# Substitutions in a nanobody against a VOC domain-containing protein

The target is a VOC domain-containing protein with this sequence: MITHFSKLTLQTVSIQGVHQVYADRLGFPISSQSDKQITFQVTPDFRLTFVEVYEPISPAHIAFQVPYSLFHESAKKIKESGLLIVRWEDGHDIDEEKGRLNLYFRDGDGNLLEIIAHEYVSEEVVEPSTPLHVLYLREVGCPVESVPVFTQWLKSNLSMKTYEDGDIFNFVISGTAHIVATWKNRPWIPIAMKALPPKMHVTFGTPDQTFLQKVRRRFEKSNVLFHSDAQELTFVKKGYSFSVIHTPEFAPDIPSKLQLPLSIST

The starting nanobody, numbered sequentially and not by an antibody scheme, is: EVQLVESGGGLVQPGGSLTLSCAASGSIANALMAAWYRQAPGKKRELVAGILIIGHLVYADSVKGRFTISRDNAKNSVYLQMNSLRAEDTAVYYCAVIIDPESDGAHWGQGTLVTVSS

Predicted complex (target, then binder):
């Protein structure tokens, strides 16, 4: 099965602006840089890449999981960084409900960033990384025309799961990876910004080589246009570019040790 | 409806070069994917090279270092530069483009034959 997001590639209008936000203000370590591309090693298992473009970009939404016990330290680092904090209508910034904490902020390209923590996530399973204490990338927002169609495709072809199936918003989940399938005309909360589709490449990781072979067979049967080798399968779906890669160093029991509800065997 | 027309195929000797062109009837500037596929007699169609979202490039292992895909949005065209051609590169080459995010299918050209022979 898919266990995590391994890499995300986003657009930027300025590599220097990305460096200021992610390296200088947030303390993300750079793993590679050129004139047109920069990559951060956010955790041992997750890399974030930006590619410079000279056209308007649609902002993405992503959420970093942090430990519940360290959430306020992470929030303090973001507030002290000088980045734009997104506030709710009544002026509060940190949102809290039923053992969940969130903070939203923006980067220089207008991406809607989030740190999120949940009481149920077991600590000490994954080492926190960077000054923000990132455990893993939790959420990637994917605005689509039809949430039910996209959700069902992800469930059938990638063996992903949902808590429930809604018409305009779903978390579509495998391991730590949460695709946020949202209707393209639904505003992102806490702001009233329309959820426009970003151009991005989303890479899932799996430690299970036989899972890649299973997905390949599914795509051959359904005539999905894809490219594959022994370690990677790449395809396009609903305007988004995806890869599933073999990540043998990722322990397959991490999602269940984290006590993620859909990763606990029943 | 976008139409794709391949050209540039022909007979070439081993070690030679060809440039394939794919002309689109409409804009491909916002294409989600532009690619070249090939099909040899008795074999399945296979990806040769692709340009994905954000300019991400994909090449079949058999053509890496010899083939280069490119795109000219002003001319609504996709190109495949083929160098150091071998007999096993003999195939019908097809252009494919994905434009509409709500359609999961590609638009395909009719193909152009490349024959590598002494």
């Amino acid at each position: 099965m898919i266990t995590h997001f391994s890499k995300l590639t986003l657009q930027t209008v300025s590599i220097q602006g990305v460096h200021q936000v992610y390296a200088d203000r947030l303390g993300f370590p750079i793993s590679s840089q050129s004139d047109k591309q920069i990559t951060f090693q956010v955790t041992p298992d997750f890399r974030l890449t930006f590619v410079e473009v000279y056209e308007p970009i649609s902002p993405a939404h992503i959420a970093f999981q942090v430990p519940y016990s360290l959430f306020h330290e992470s929030a303090k680092k973001i507030k002290e960084s000088g980045l734009l904090i997104v506030r709710w209508e009544d002026g509060h910034d940190i949102d809290e409900e039923k053992g969940r904490l969130n903070l939203y902020f923006r980067d220089g390209d207008g991406n809607l960033l989030e740190i999120i923590a949940h009481e149920y996530v077991s600590e000490e399973v994954v080492e926190p990384s960077t000054p923000l204490h990132v455990l893993y990338l939790r959420e990637v927002g994917c605005p689509v025309e039809s949430v039910p169609v996209f959700t069902q495709w992800l469930k059938s072809n990638l063996s992903m799961k949902t808590y429930e199936d809604g018409d305009i918003f779903n978390f579509v989940i495998s391991g730590t990876a949460h695709i946020v399938a949202t209707w393209k005309n639904r505003p992102w909360i806490p702001i009233a910004m329309k959820a426009l589709p970003p151009k991005m490449h989303v890479t899932f990781g799996t430690p299970d080589q036989t899972f890649l072979q299973k997905v390949r067979r599914r795509f051959e049967k359904s005539n999905v246009l894809f490219h594959s080798d022994a370690q990677e399968l790449t395809f396009v779906k609903k305007g988004y570019s995806f890869s599933v890669i073999h990540t043998p160093e990722f322990a397959p029991d991490i999602p269940s040790k984290l006590q993620l509800p859909l990763s606990i065997s029943t | 409806e976008v139409q794709l027309v391949e050209s540039g195929g022909g007979l070439v000797q081993p070690g030679g070069s060809l440039t394939l062109s794919c002309a689109a009837s409409g804009s491909i500037a916002n294409a989600l994917m532009a690619a070249w596929y090939r099909q040899a007699p008795g074999k399945k169609r296979e990806l040769v090279a692709g340009i994905l979202i954000i300019g991400h490039l994909v090449y079949a292992d058999s053509v890496k270092g010899r083939f280069t895909i490119s795109r000219d949005n002003a001319k609504n065209s996709v190109y495949l530069q083929m160098n150091s051609l071998r007999a096993e590169d003999t195939a019908v080459y097809y252009c494919a483009v994905i434009i509409d995010p709500e359609s999961d299918g590609a638009h395909w050209g009719q193909g152009t034959l490349v024959t590598v022979s002494s």

Every structure and every effect on binding here is computed, so each is at best a plausible estimate and none is a measurement.

1. What does N30F, in the binder's CDR1, do to the starting design? It is expected to make no real difference. Asn30 only grazes the target's Lys199, and the larger phenylalanine does the same, so the ring apparently finds little surface to cover. A few contacts shift elsewhere, and the starting sequence remains the working design.

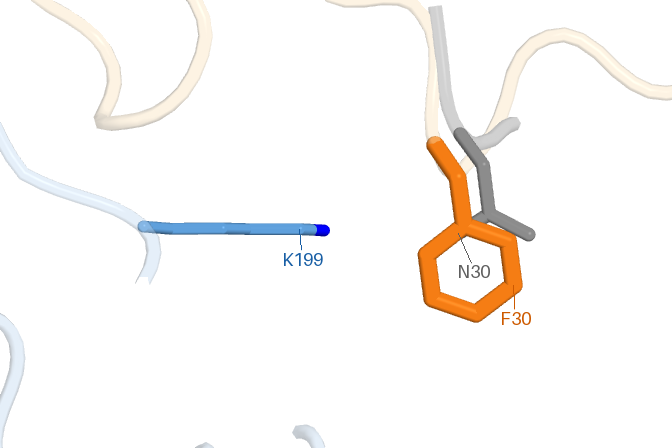
N30F is shown beside target Lys199, with the old side chain in gray, the new one in orange and the target in blue. The close-ups each come from a single predicted structure, whose polar contacts are dashed; only those that persist from model to model count as bonds in the text.

2. How does a negative charge in CDR2 fare, with I53D? This substitution is expected to hurt badly. The binder's Ile53 rests against the target's Lys199, Tyr240 and Ser241, whereas the aspartate variant cannot be placed reliably on the target. A nearby lysine might seem to invite an acid, but much of its side chain is hydrocarbon, and stripping water from a carboxylate is costly. The site probably prefers nonpolar packing, and Ile53 stays.

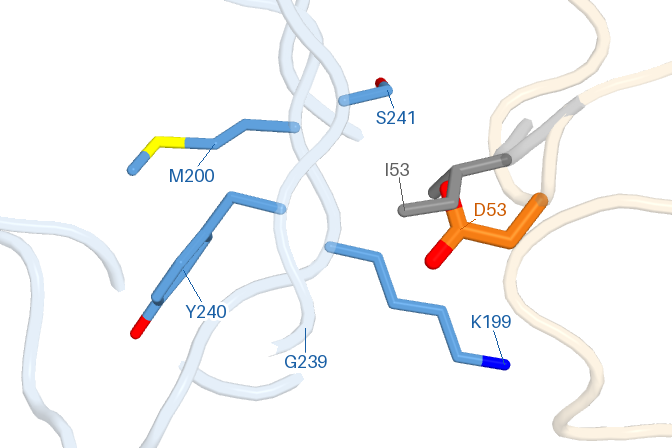
I53D is shown with target Lys199, Met200, Tyr240 and Ser241.

3. What happens next door when L52A shortens the side chain? Predicted binding is about the same. The binder's Leu52 lies against target Val236, while alanine just brushes target Ser241. Elsewhere, binder Met33 gains contact with target His227 and binder Tyr37 hydrogen-bonds to the backbone of target Phe226, which may offset the loss. The working design keeps Leu52.

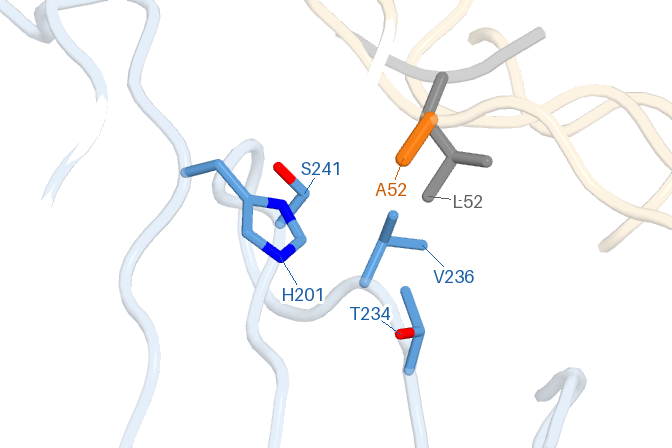
L52A is shown with target His201, Thr234, Val236 and Ser241.

4. What comes of exchanging one ring for another in CDR2, with H56Y? It is expected to help. The binder's His56 has no consistent partner, but tyrosine packs against the target's His201 and Thr234 and forms a hydrogen bond with Glu232. Its greater reach seems to bring the ring onto these target strands and the hydroxyl up to the acid. H56Y enters the working design.

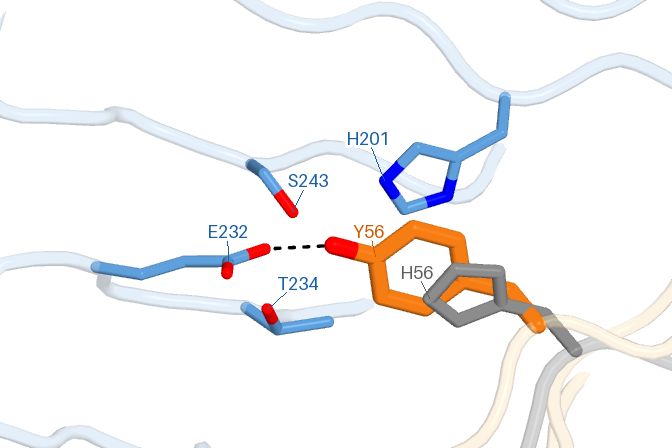
H56Y is shown with target His201, Glu232, Thr234 and Ser243.

5. And if two histidines arrive together, through Y59H in CDR2 and E102H in CDR3? The pair is expected to hurt severely. In the working design, Tyr59 makes a backbone hydrogen bond to target His227, and Glu102 touches target Glu145 while forming a salt bridge with target Lys238. The variant yields no trustworthy complex. Losing the charge pair could contribute, but this round cannot assign the damage to either substitution, and both are dropped.

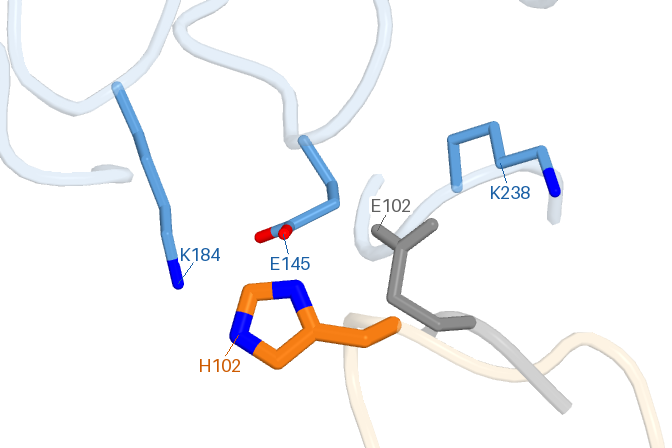
E102H is shown with target Glu145, Lys184 and Lys238.

6. How does binder position 52 respond to an aromatic ring, with L52F? The ring is expected to help. Leucine here contacts the target's Thr234, Val236 and Ser241, while phenylalanine lies along Thr234, Phe235 and Val236, a continuous stretch of strand. Since alanine made little difference earlier, leucine may contribute little, and a broad, flat side chain may cover this strand better. L52F is carried forward with H56Y.

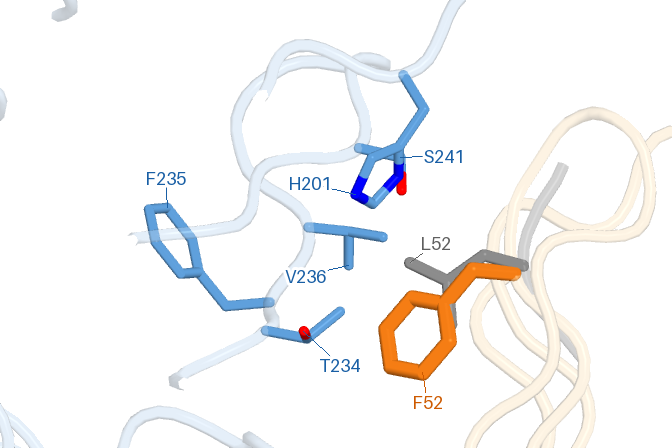
L52F is shown with target Thr234, Phe235, Val236 and Ser241.

7. What does proline do further along CDR2, in V58P? It is expected to hurt a great deal. The binder's Val58 touches both His227 and Thr234 of the target, and proline keeps only His227. Proline also restricts the backbone and lacks an amide hydrogen, so the cost may include strain as well as lost packing. Val58 is retained.

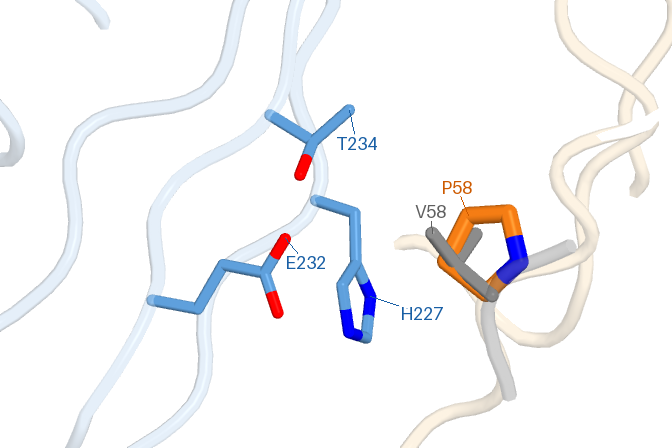
V58P is shown with target His227, Glu232 and Thr234.

8. Suppose D104W replaces an acid in CDR3 with a large aromatic group: what follows? This is expected to hurt heavily. The binder's Asp104 sits against target Lys237 and forms a salt bridge with it, while the tryptophan variant has no dependable bound position. The missing charge, the added bulk or both could be responsible. The working design keeps Asp104.

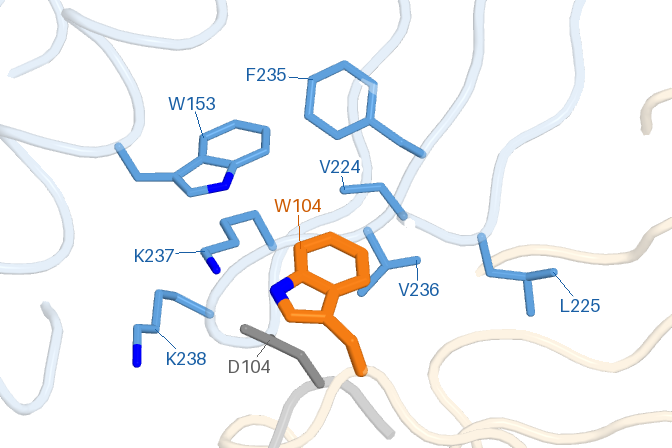
D104W is shown with target residues including Leu225, Val236, Lys237 and Lys238.

9. What is the effect of a small polar amide at binder position 56, through Y56N? The substitution is expected to hurt sharply. Asparagine scarcely reaches the target's His201 and Thr234, and the tyrosine's hydrogen bond to target Glu232 is gone. The binder's Ile53 and Val58 lose some packing too, although other contacts appear. Together with the histidine result, this suggests that polarity is of little use here without reach. Tyr56 stays.

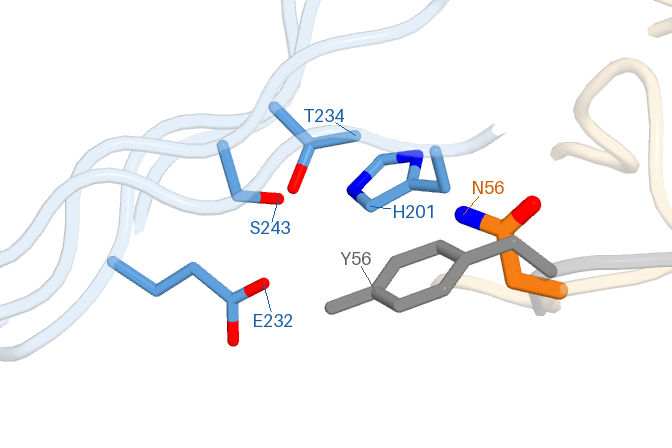
Y56N is shown with target His201, Glu232, Thr234 and Ser243.

10. How does binder position 53 take an uncharged hydroxyl, with I53S? Serine is expected to hurt greatly. Where isoleucine packs against the target's Lys199, Tyr240 and Ser241, serine only skims Met200 and Ser241. Because a neutral residue also fares poorly, the trouble with aspartate probably goes beyond charge, as both remove nonpolar bulk. I53S is discarded.

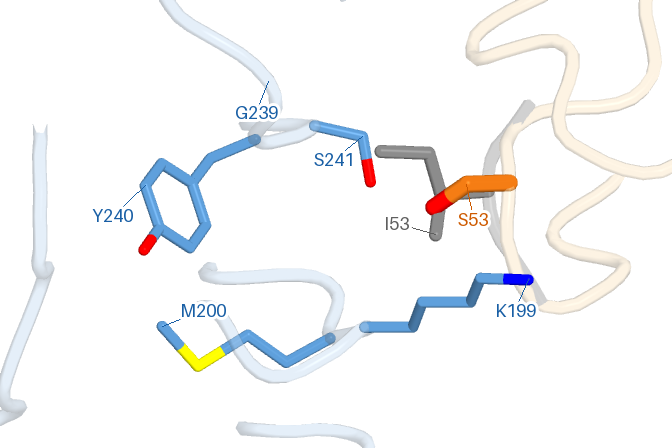
I53S is shown with target Lys199, Met200, Tyr240 and Ser241.

11. What if two CDR2 side chains change only their branching, with I53L and I54L? Together they are expected to help. Leu53 keeps the target's Tyr240 and Ser241, and Leu54 keeps Thr9, Gln11 and Met200 while adding Leu10; both let go of Lys199. Binder Tyr56 now also packs against target Glu232, whereas binder Glu102 loses its salt bridge with target Lys238 and sits near the like charge of target Glu145. Leucine's shape may fit these strands better, though neither substitution can be credited alone. Both join the working design.

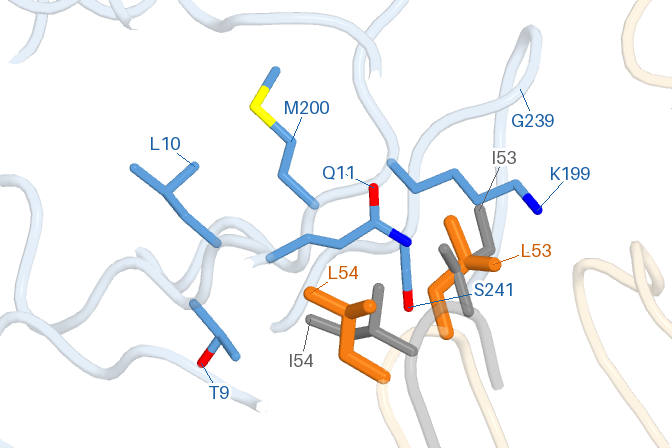
I53L and I54L are shown with target Thr9, Leu10, Gln11, Lys199, Met200 and Ser241.

12. What about polar side chains of similar size, with L32Q in CDR1 and V58T in CDR2? The combination is expected to hurt badly. Gln32 still touches the target's Val236 and Gly239, and Thr58 still touches its His227 and Thr234, so these contacts do not explain the result. Elsewhere, binder Tyr56, Ile98 and Asp104 lose packing against target Glu232, Val236 and Lys237, respectively. Burying polar groups without hydrogen-bond partners is one possible cost, at either position. Neither substitution is kept.

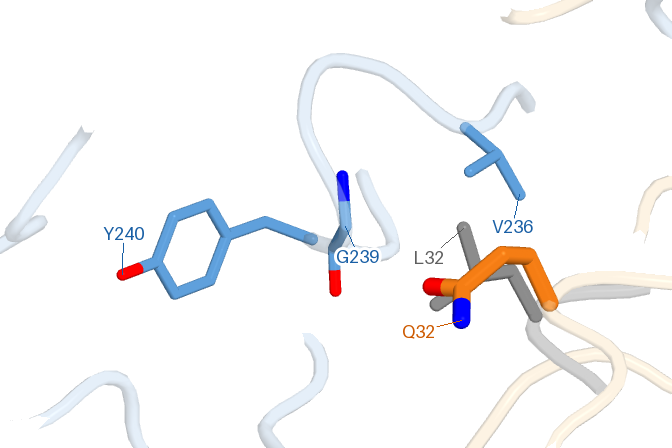
L32Q is shown with target Val236, Gly239 and Tyr240.

13. How does the interface respond to added bulk, with L54W in CDR2 and A106F in CDR3? This round is expected to hurt severely. The binder's Leu54 fits against target Thr9, Leu10, Gln11 and Met200, and its Ala106 lightly touches target Leu225. With both enlarged, no convincing complex emerges. Crowding is a reasonable guess, but either ring could be the cause, and the working design is unchanged.

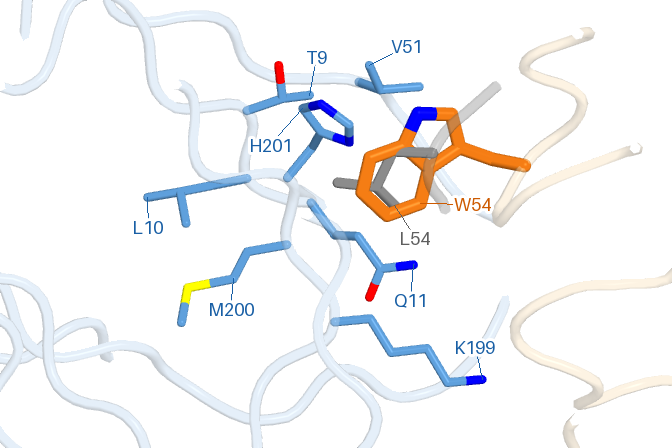
L54W is shown with target residues including Thr9, Leu10, Gln11 and Met200.

14. What does lengthening the acid by one carbon do, in D104E? Little or no change in binding is expected. Like aspartate, the binder's Glu104 packs against target Lys237, forms a salt bridge with it and hydrogen-bonds to the backbone of target Lys238. Binder Glu102 also regains its salt bridge with Lys238, without evident benefit. Set beside the tryptophan result, this suggests that having an acid matters more than its exact length. Asp104 remains.

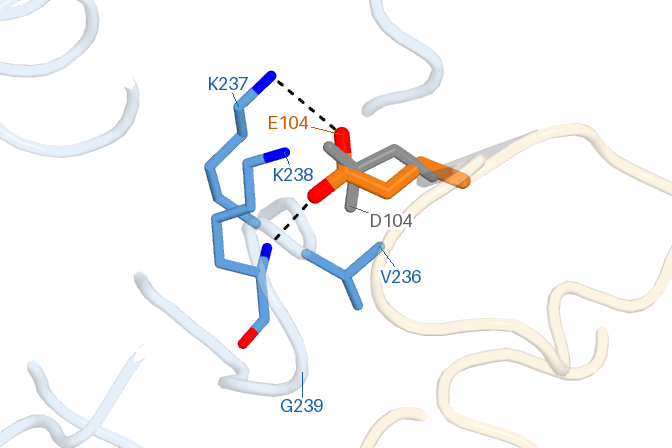
D104E is shown with target Val236, Lys237, Lys238 and Gly239.

15. What happens when F52P adds a proline to CDR2 and P101L removes one from CDR3? The two are expected to hurt a great deal. The binder's Phe52 covers target Thr234, Phe235 and Val236, and its Pro101 shares a hydrogen bond between backbones with target Gly239. The variant cannot be positioned with any certainty. Loss of the ring or a change in the shape of either loop might explain this, and both substitutions are left out.

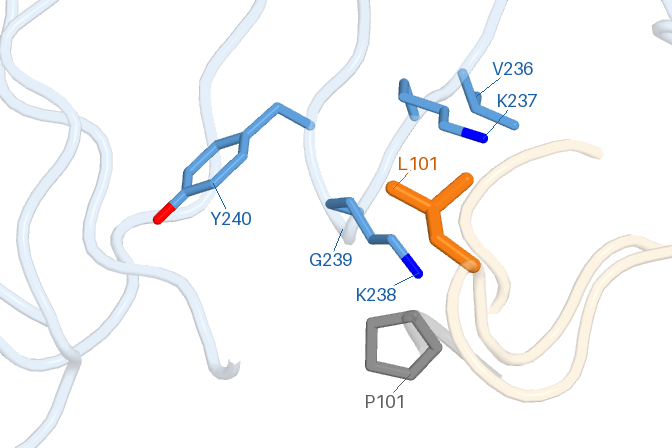
P101L is shown with target Val236, Lys237, Lys238, Gly239 and Tyr240, with the variant laid onto the working design's pose.

The best design overall carries L52F, I53L, I54L and H56Y, all in CDR2, and together they are expected to help greatly relative to the start. Its interface is predicted with confidence, and its sequence is: EVQLVESGGGLVQPGGSLTLSCAASGSIANALMAAWYRQAPGKKRELVAGIFLLGYLVYADSVKGRFTISRDNAKNSVYLQMNSLRAEDTAVYYCAVIIDPESDGAHWGQGTLVTVSS

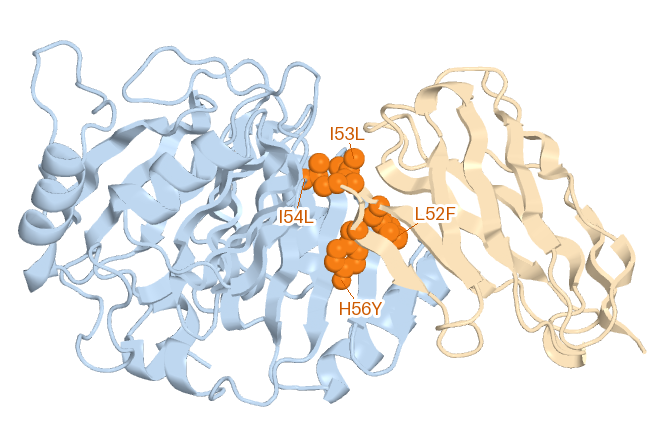
The final complex is shown with the target in pale blue, the binder in pale orange and the side chains from L52F, I53L, I54L and H56Y as orange spheres.

So what does this target want from a binder? The predictions favor a CDR2 that covers its strands with nonpolar and aromatic side chains. At binder position 52, that means phenylalanine along target Thr234 to Val236. At position 56, it means tyrosine, long enough to reach target His201 and Thr234 and to hydrogen-bond with Glu232. Positions 53 and 54 do best as a pair of leucines, the first against target Tyr240 and Ser241, the second against target Thr9 to Gln11 and Met200.

Around this core, the predictions favor an acid of either length at binder position 104, facing target Lys237. They also support keeping binder Leu32 against target Val236 and Gly239, and binder Val58 against target His227 and Thr234. The binder's Tyr37, Ile98 and Trp108 cover target Leu225, though no round tests them.

The predictions argue against small polar or acidic residues at binder position 53, a short side chain at 56, proline at 58 and tryptophan at 104. They also disfavor Y59H with E102H, L32Q with V58T, L54W with A106F and F52P with P101L, although those warnings apply only to the pairs.